Changing a nanobody against a bacteriocin immunity protein

The target was a bacteriocin immunity protein from Enterobacterales: MKFSAKQLQAVSAREDEKYIDGIVREAEADPRFELKDPATLKTRLTEALQYARQIHLDDPNLLHSFLYMEACQPGLTASPAIRKALEETDDPNQRWRDMMNAAVNLAKRKS

The starting nanobody, numbered sequentially along its chain, was: QVQLQESGGGLVQAGGSLRLSCTTSGFTDGFYDMSWFRQAPGEEREFVGEIFLLGNKTRYADSVKGRFTISRDNAKNTFYLQMNSLKTEDTAVYYCARLPFYRGPDNLEYYDPWGQGTQVTVSS

Backbone model:
């Protein structure tokens, strides 16, 4: 049996929704932080996922971290500065990894 | 290669104290919280406690709350588990483990790496 393009798109959209719902459940249950804006979380993660795929930020672990950081800090993945940095490179996966490392190193210096 | 090494286990009498160390090496990023788990013979690994990325917050299992304390020495890349008022029920192999802070703590598959463990035996 072969699926139409429309049927394949519907399956992909359903898989994306399941993935996002999983991230929402992880973030809601995470005792390390309180969600700041839970009412918009699913919409924000949906938009972040679409953006990440558009720019080919697609390593499964880095994609997960991109979405999880949006859950932790609303609007982070829509920031013009962050988007500019990710779009000015041939390797958005590596750029995102480097940006996260820099942010965490700054946070560690304050503790 | 990212590695965790526990040390400081041993034999101690009930009511005594012991301090475990978890020395980290090969970390190329700081995207993690550090956790302690324990496993008694014939049982599953049990959460003991966790120190969060910023180092200013900890949480503990109810069974050890008030008796165990986790701390961090950034200069030595070492995390500690101070265990006081030890009970025979605390006898187990103790493991430290790393959790990426962008993963929920519910799923043990997200912890990577684990140390090889250090035995704590509390005699009555």
């Amino acid at each position: 049996m072969k699926f139409s393009a429309k049927q394949l798109q519907a399956v992909s959209a359903r898989e994306d929704e399941k993935y996002i719902d999983g991230i929402v459940r992880e973030a809601e249950a995470d005792p390390r932080f309180e969600l700041k804006d839970p009412a918009t979380l699913k919409t924000r993660l949906t938009e972040a996922l679409q953006y990440a795929r558009q720019i080919h930020l697609d390593d499964p672990n880095l994609l997960h971290s991109f979405l999880y950081m949006e859950a932790c800090q609303p609007g982070l993945t829509a920031s013009p500065a962050i988007r500019k940095a990710l779009e000015e490179t041939d390797d958005p996966n590596q750029r995102w990894r480097d940006m996260m490392n820099a942010a965490v190193n700054l946070a560690k210096r304050k503790s | 290669q990212v590695q965790l090494q526990e040390s400081g286990g041993g034999l101690v009498q009930a009511g005594g104290s012991l301090r475990l160390s978890c020395t980290t090496s090969g970390f190329t990023d700081g995207f993690y919280d550090m956790s302690w788990f324990r496993q008694a013979p014939g049982e599953e690994r049990e959460f003991v406690g966790e120190i969060f990325l910023l180092g200013n917050k900890t949480r503990y299992a109810d069974s050890v709350k008030g008796r165990f304390t986790i701390s961090r020495d950034n200069a030595k890349n070492t995390f500690y588990l101070q265990m006081n008022s030890l009970k025979t029920e605390d006898t187990a192999v103790y493991y430290c483990a790393r959790l990426p802070f962008y993963r929920g703590p519910d799923n043990l598959e997200y912890y990577d790496p684990w140390g090889q463990g250090t035995q704590v035996t509390v005699s009555s």

Every structure and binding effect described here was computed, and none was measured.

The first mutant, L54F in CDR2, scored far above the starting design. Leucine had only grazed target A107 and S111, whereas phenylalanine rested against V104 and A107 on a target helix. The larger ring probably covered this nonpolar patch better. Elsewhere, binder D29 gained a salt bridge to target R97 and a hydrogen bond to target N101, while binder Y110 lost its hydrogen bond to target E26. This became the running best.

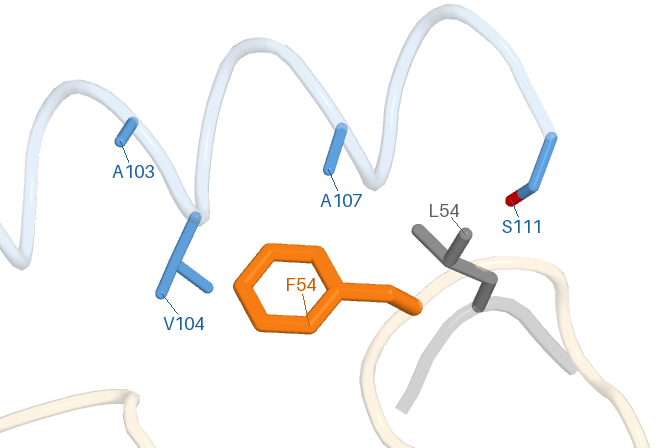
L54F, with the old side chain in gray, the new one in orange, and target A103, V104, A107 and S111 in blue. In every panel, a dashed line is a polar contact in that particular model; the description keeps to bonds found in a majority of the models.

Next came F31L+G104R, which greatly reduced predicted binding. In CDR1, F31 had lain against target M100 and N101, and in CDR3, G104 had made a backbone hydrogen bond to target E26. The mutant could not be placed reliably on the target, so neither change could be singled out.

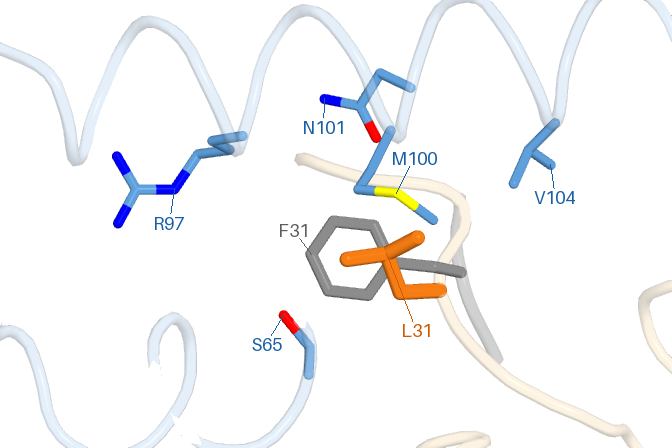
F31L beside target R97, M100, N101 and V104.

D29S+Y102T scored far below the running best. Serine lacked the charge that had paired D29 with target R97, and threonine lacked the ring that Y102, in CDR3, had laid against target S65 and Y68. Either loss might have mattered, but no dependable complex emerged to inspect.

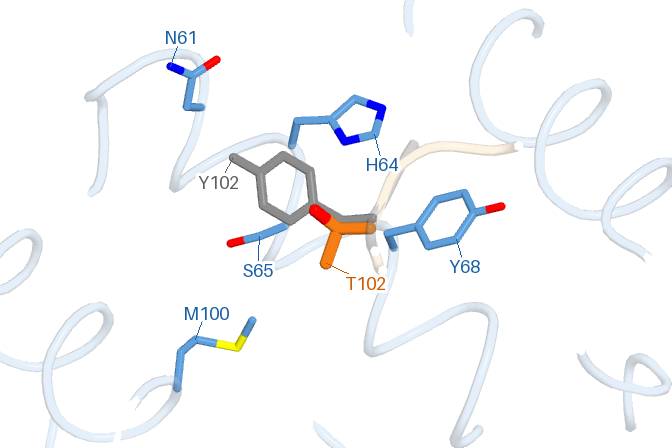
Y102T near target H64, S65 and Y68.

With R103K+P105R in CDR3, predicted binding was sharply reduced. Lysine still touched target H64, but lost arginine's hydrogen bond to it and the backbone bond to target R32. Proline had fitted against the target loop at D30 and P31; its replacement lay against P31 and R32, where the two positive charges probably repelled each other. Binder D29 also lost its contacts, and the pair was dropped.

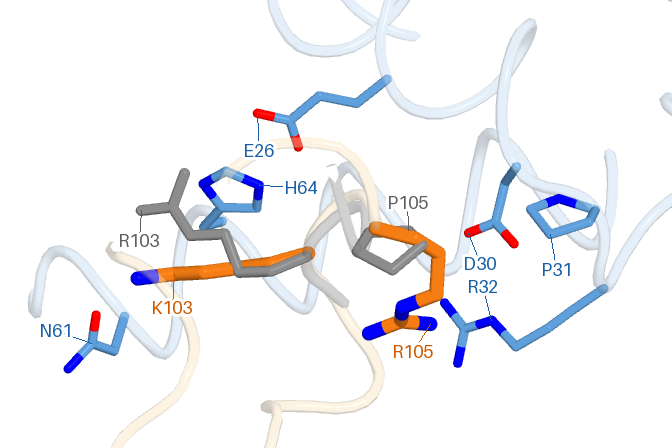
R103K+P105R with target D30, P31, R32 and H64.

G30N+L53A improved predicted binding. Glycine, in CDR1, had offered only a backbone hydrogen bond to target N101. Asparagine kept that, settled against target N101 and V104, and added hydrogen bonds to the target's N101 backbone and to N105. In CDR2, alanine gave up most of leucine's contact with target V104. The amide's fit to these polar neighbors seemed the likelier source of the gain, although neither change was tested alone. Both joined L54F in the running best.

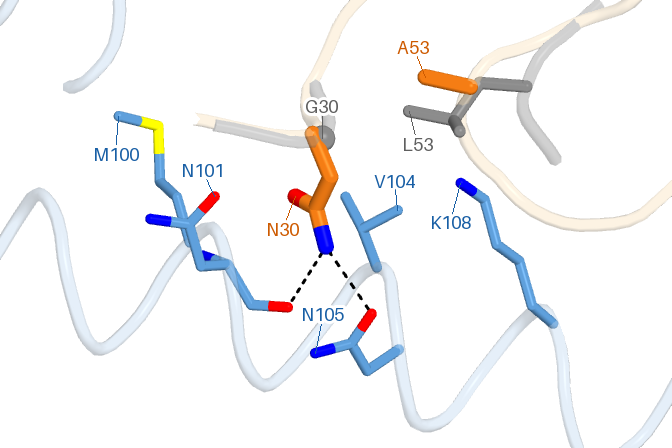
G30N+L53A alongside target N101, V104, N105 and K108.

The mutant F54L+Y102F scored below this new running best. Back as leucine, binder position 54 kept target V104 but no longer reached A103 or A107. Without its hydroxyl, the binder's ring at 102 left target N61, H64, S65 and Y68 for M69 and M100, which binder F101 had previously covered. Undoing the earlier gain at 54 probably contributed, and the CDR3 rearrangement may have too.

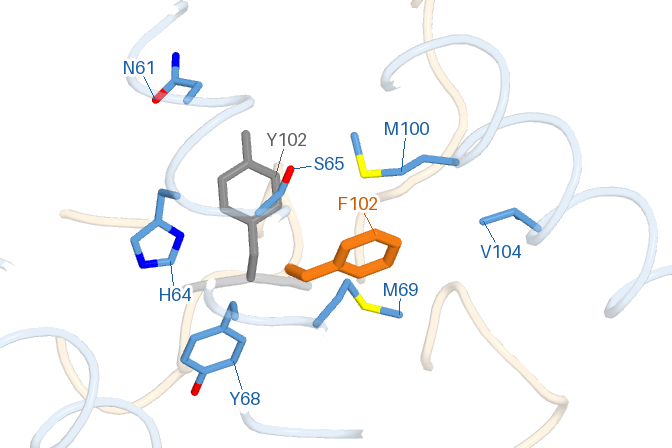
Y102F among target H64, S65, Y68, M69 and M100.

P105Y, on its own, reduced predicted binding. Proline had touched both D30 and P31 of the target, while tyrosine touched only P31. New contacts from binder R59 to target P31 and from binder R103 to target N61 did not compensate. The compact, rigid proline may simply have matched this target loop better.

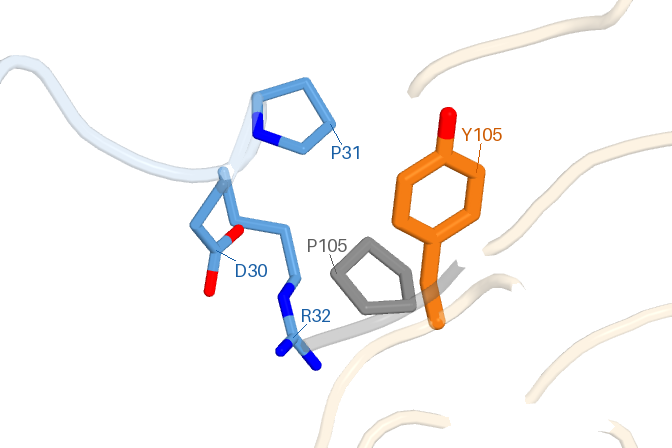
P105Y next to target D30, P31 and R32.

In CDR2, F54I+G55F scored below the running best. Like leucine before it, isoleucine reached only V104 of the target's nonpolar patch, suggesting that a hydrophobic side chain also needed breadth here. G55 had skimmed target A107, K108 and S111, and the ring replacing it found no steady partner. Binder Y102 also lost hold of target N61 and H64.

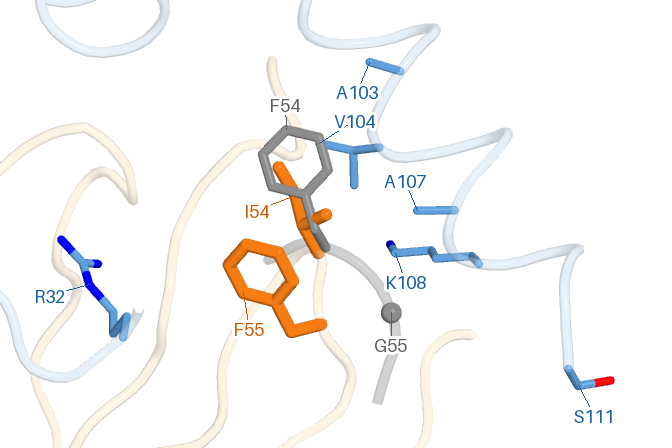
F54I+G55F with target A103, V104, A107, K108 and S111.

Predicted binding was greatly reduced by Y102I+R103P. Besides removing the tyrosine ring, this took away an arginine that by now formed a salt bridge with target E26, along with its hydrogen bonds to target R32 and H64. Proline, with no charge and no backbone NH, was probably a poor substitute, though the mutant's placement was too uncertain to tell.

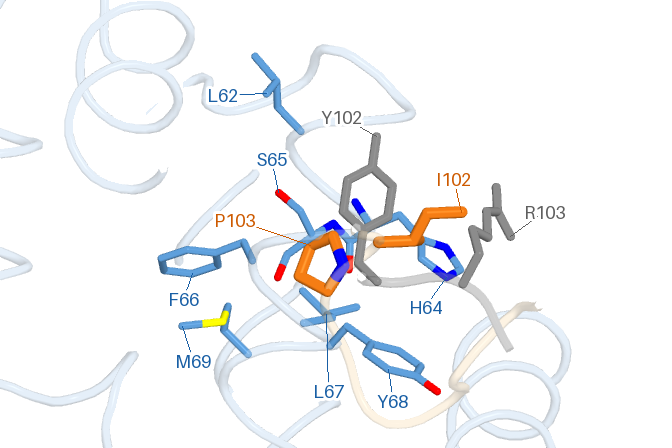
Y102I+R103P laid onto the earlier design's pose, near target H64, S65, Y68 and M69.

Y102I was then tried alone, and it scored far below the running best. Isoleucine kept target Y68 but left N61, H64 and S65 for M69 and M100. Binder F101 lost those two methionines and its backbone bond to target R32. The change at 102 was therefore enough for a large loss, perhaps because tyrosine both covered its own patch and kept its neighbor in place.

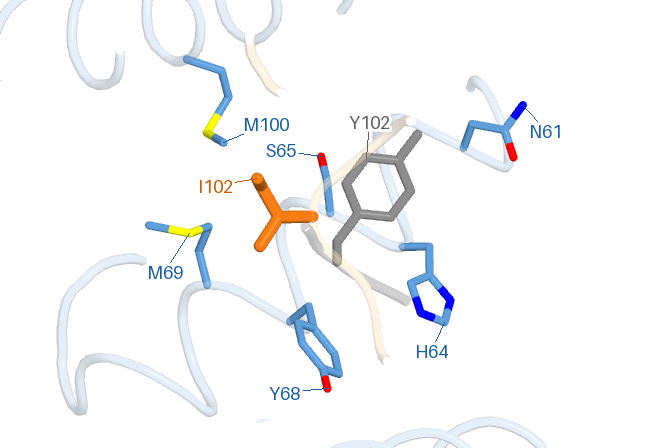
Y102I among target N61, H64, S65, Y68, M69 and M100.

For D33T+Y102F, predicted binding was much reduced. In CDR1, the salt bridge from D33 to target R32 became a hydrogen bond from an uncharged threonine. This time phenylalanine stayed on target S65 and Y68 and kept the backbone bond to H64, but no longer packed against N61 or H64. The result suggested that the charge, the tyrosine hydroxyl or both were valuable.

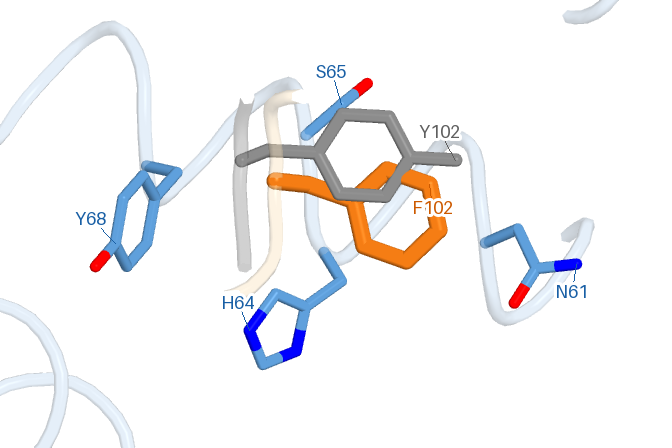
Y102F beside target N61, H64, S65 and Y68.

F101R+Y110K, both in CDR3, scored far below the running best. F101 had nestled against target M69 and M100, while Y110 had only brushed target E26. Putting a charge against two methionines was a plausible cause, but the changes came together and gave no trustworthy structure.

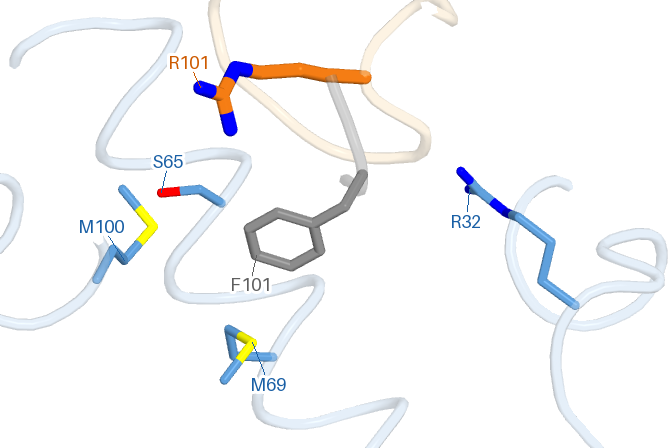
F101R superimposed on the earlier design's pose, with target R32, S65, M69 and M100.

The single change N30W reduced predicted binding. Tryptophan kept the backbone bond to target N101 and leaned on target V104 and N105, but asparagine's side-chain hydrogen bonds were gone. This supported the idea that well-placed polar groups counted for more than bulk at this spot.

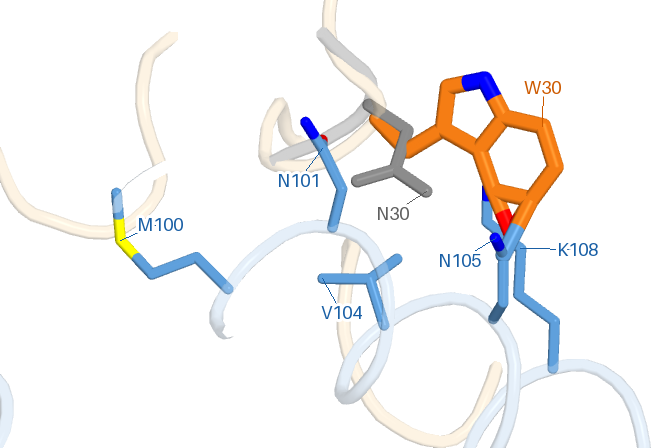
N30W near target N101, V104 and N105.

F31R left the mutant scoring far below the running best. The phenylalanine had sat against target R97, M100 and N101, and with arginine no reliable binding arrangement was found. Losing the ring and bringing a positive charge toward target R97 were both likely penalties.

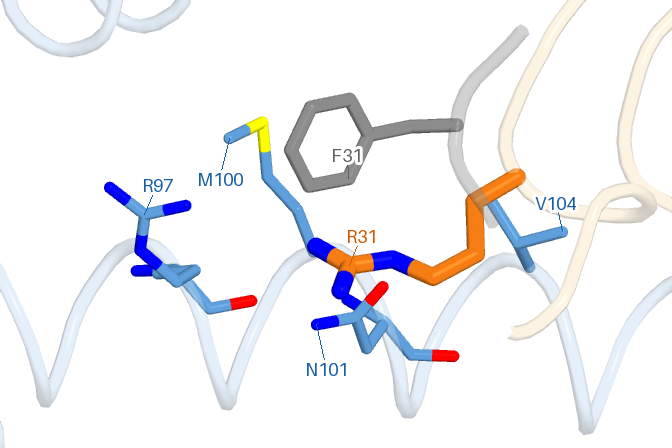
F31R overlaid on the earlier design's pose, beside target R97, M100, N101 and V104.

D33Y+Y102M strongly reduced predicted binding. It removed both the acid that paired with target R32 and the ring that spanned target N61, H64, S65 and Y68. The modelled complex was too uncertain to show what the replacements did.

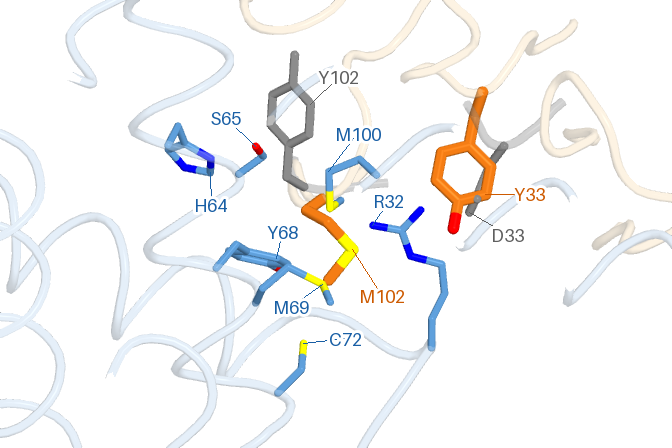
D33Y+Y102M with target R32, H64, S65 and Y68.

F31D+F54Y scored far below the running best. Aspartate put a charge where a ring had met target M100, and tyrosine added a hydroxyl to the ring that had covered target A103, V104 and A107. Added polarity may have suited neither surface, but without a dependable structure that remained a guess.

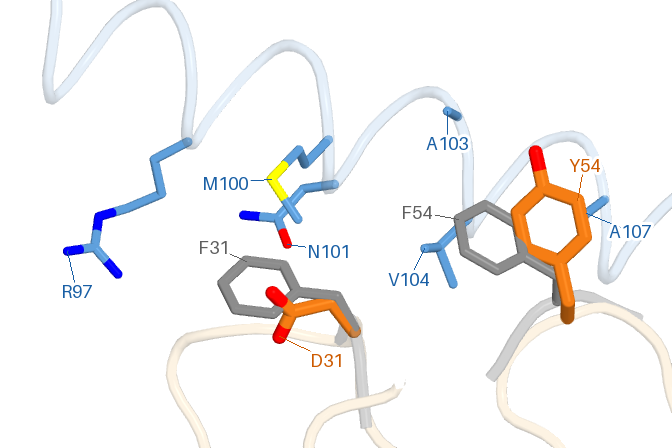
F31D+F54Y alongside target R97, M100, A103, V104 and A107.

The best design overall was therefore G30N+L53A+L54F, which scored far above the start and had a confidently predicted interface. Its sequence was: QVQLQESGGGLVQAGGSLRLSCTTSGFTDNFYDMSWFRQAPGEEREFVGEIFAFGNKTRYADSVKGRFTISRDNAKNTFYLQMNSLKTEDTAVYYCARLPFYRGPDNLEYYDPWGQGTQVTVSS

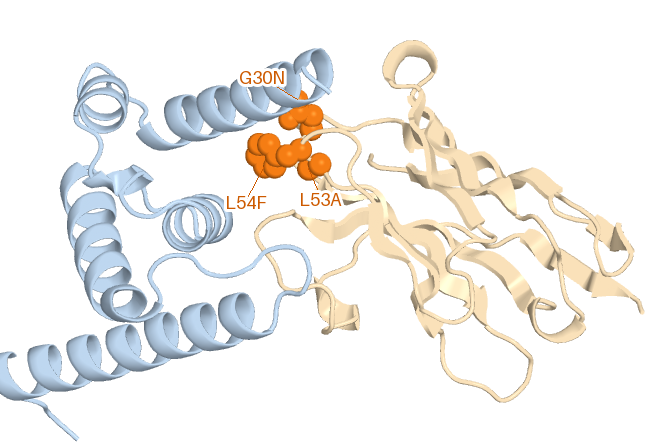
The whole final complex, with the target in pale blue, the binder in pale orange, and side chains that differ from the start as orange spheres.

So what did this target want from a binder? Along the target's helical face from R97 to A107, the predictions favored a broad nonpolar ring at binder position 54, the only change shown to help by itself. They also favored phenylalanine at 31 and a hydrogen-bonding asparagine at 30, with an acid at 29 facing target R97.

On the rest of the site, they favored keeping what the nanobody already had: D33 to pair with target R32, F101 against the target's methionines, tyrosine at 102 across target H64, S65 and Y68, R103 reaching target E26 and H64, and compact G104 and P105 beside target E26, D30 and P31. Of these, only binder positions 102 and 105 were tested alone, so the others were less certain. The predictions argued against trading interface rings for aliphatic or charged side chains, bringing positive charge near target R32 or R97, and adding bulk where a small residue already fitted.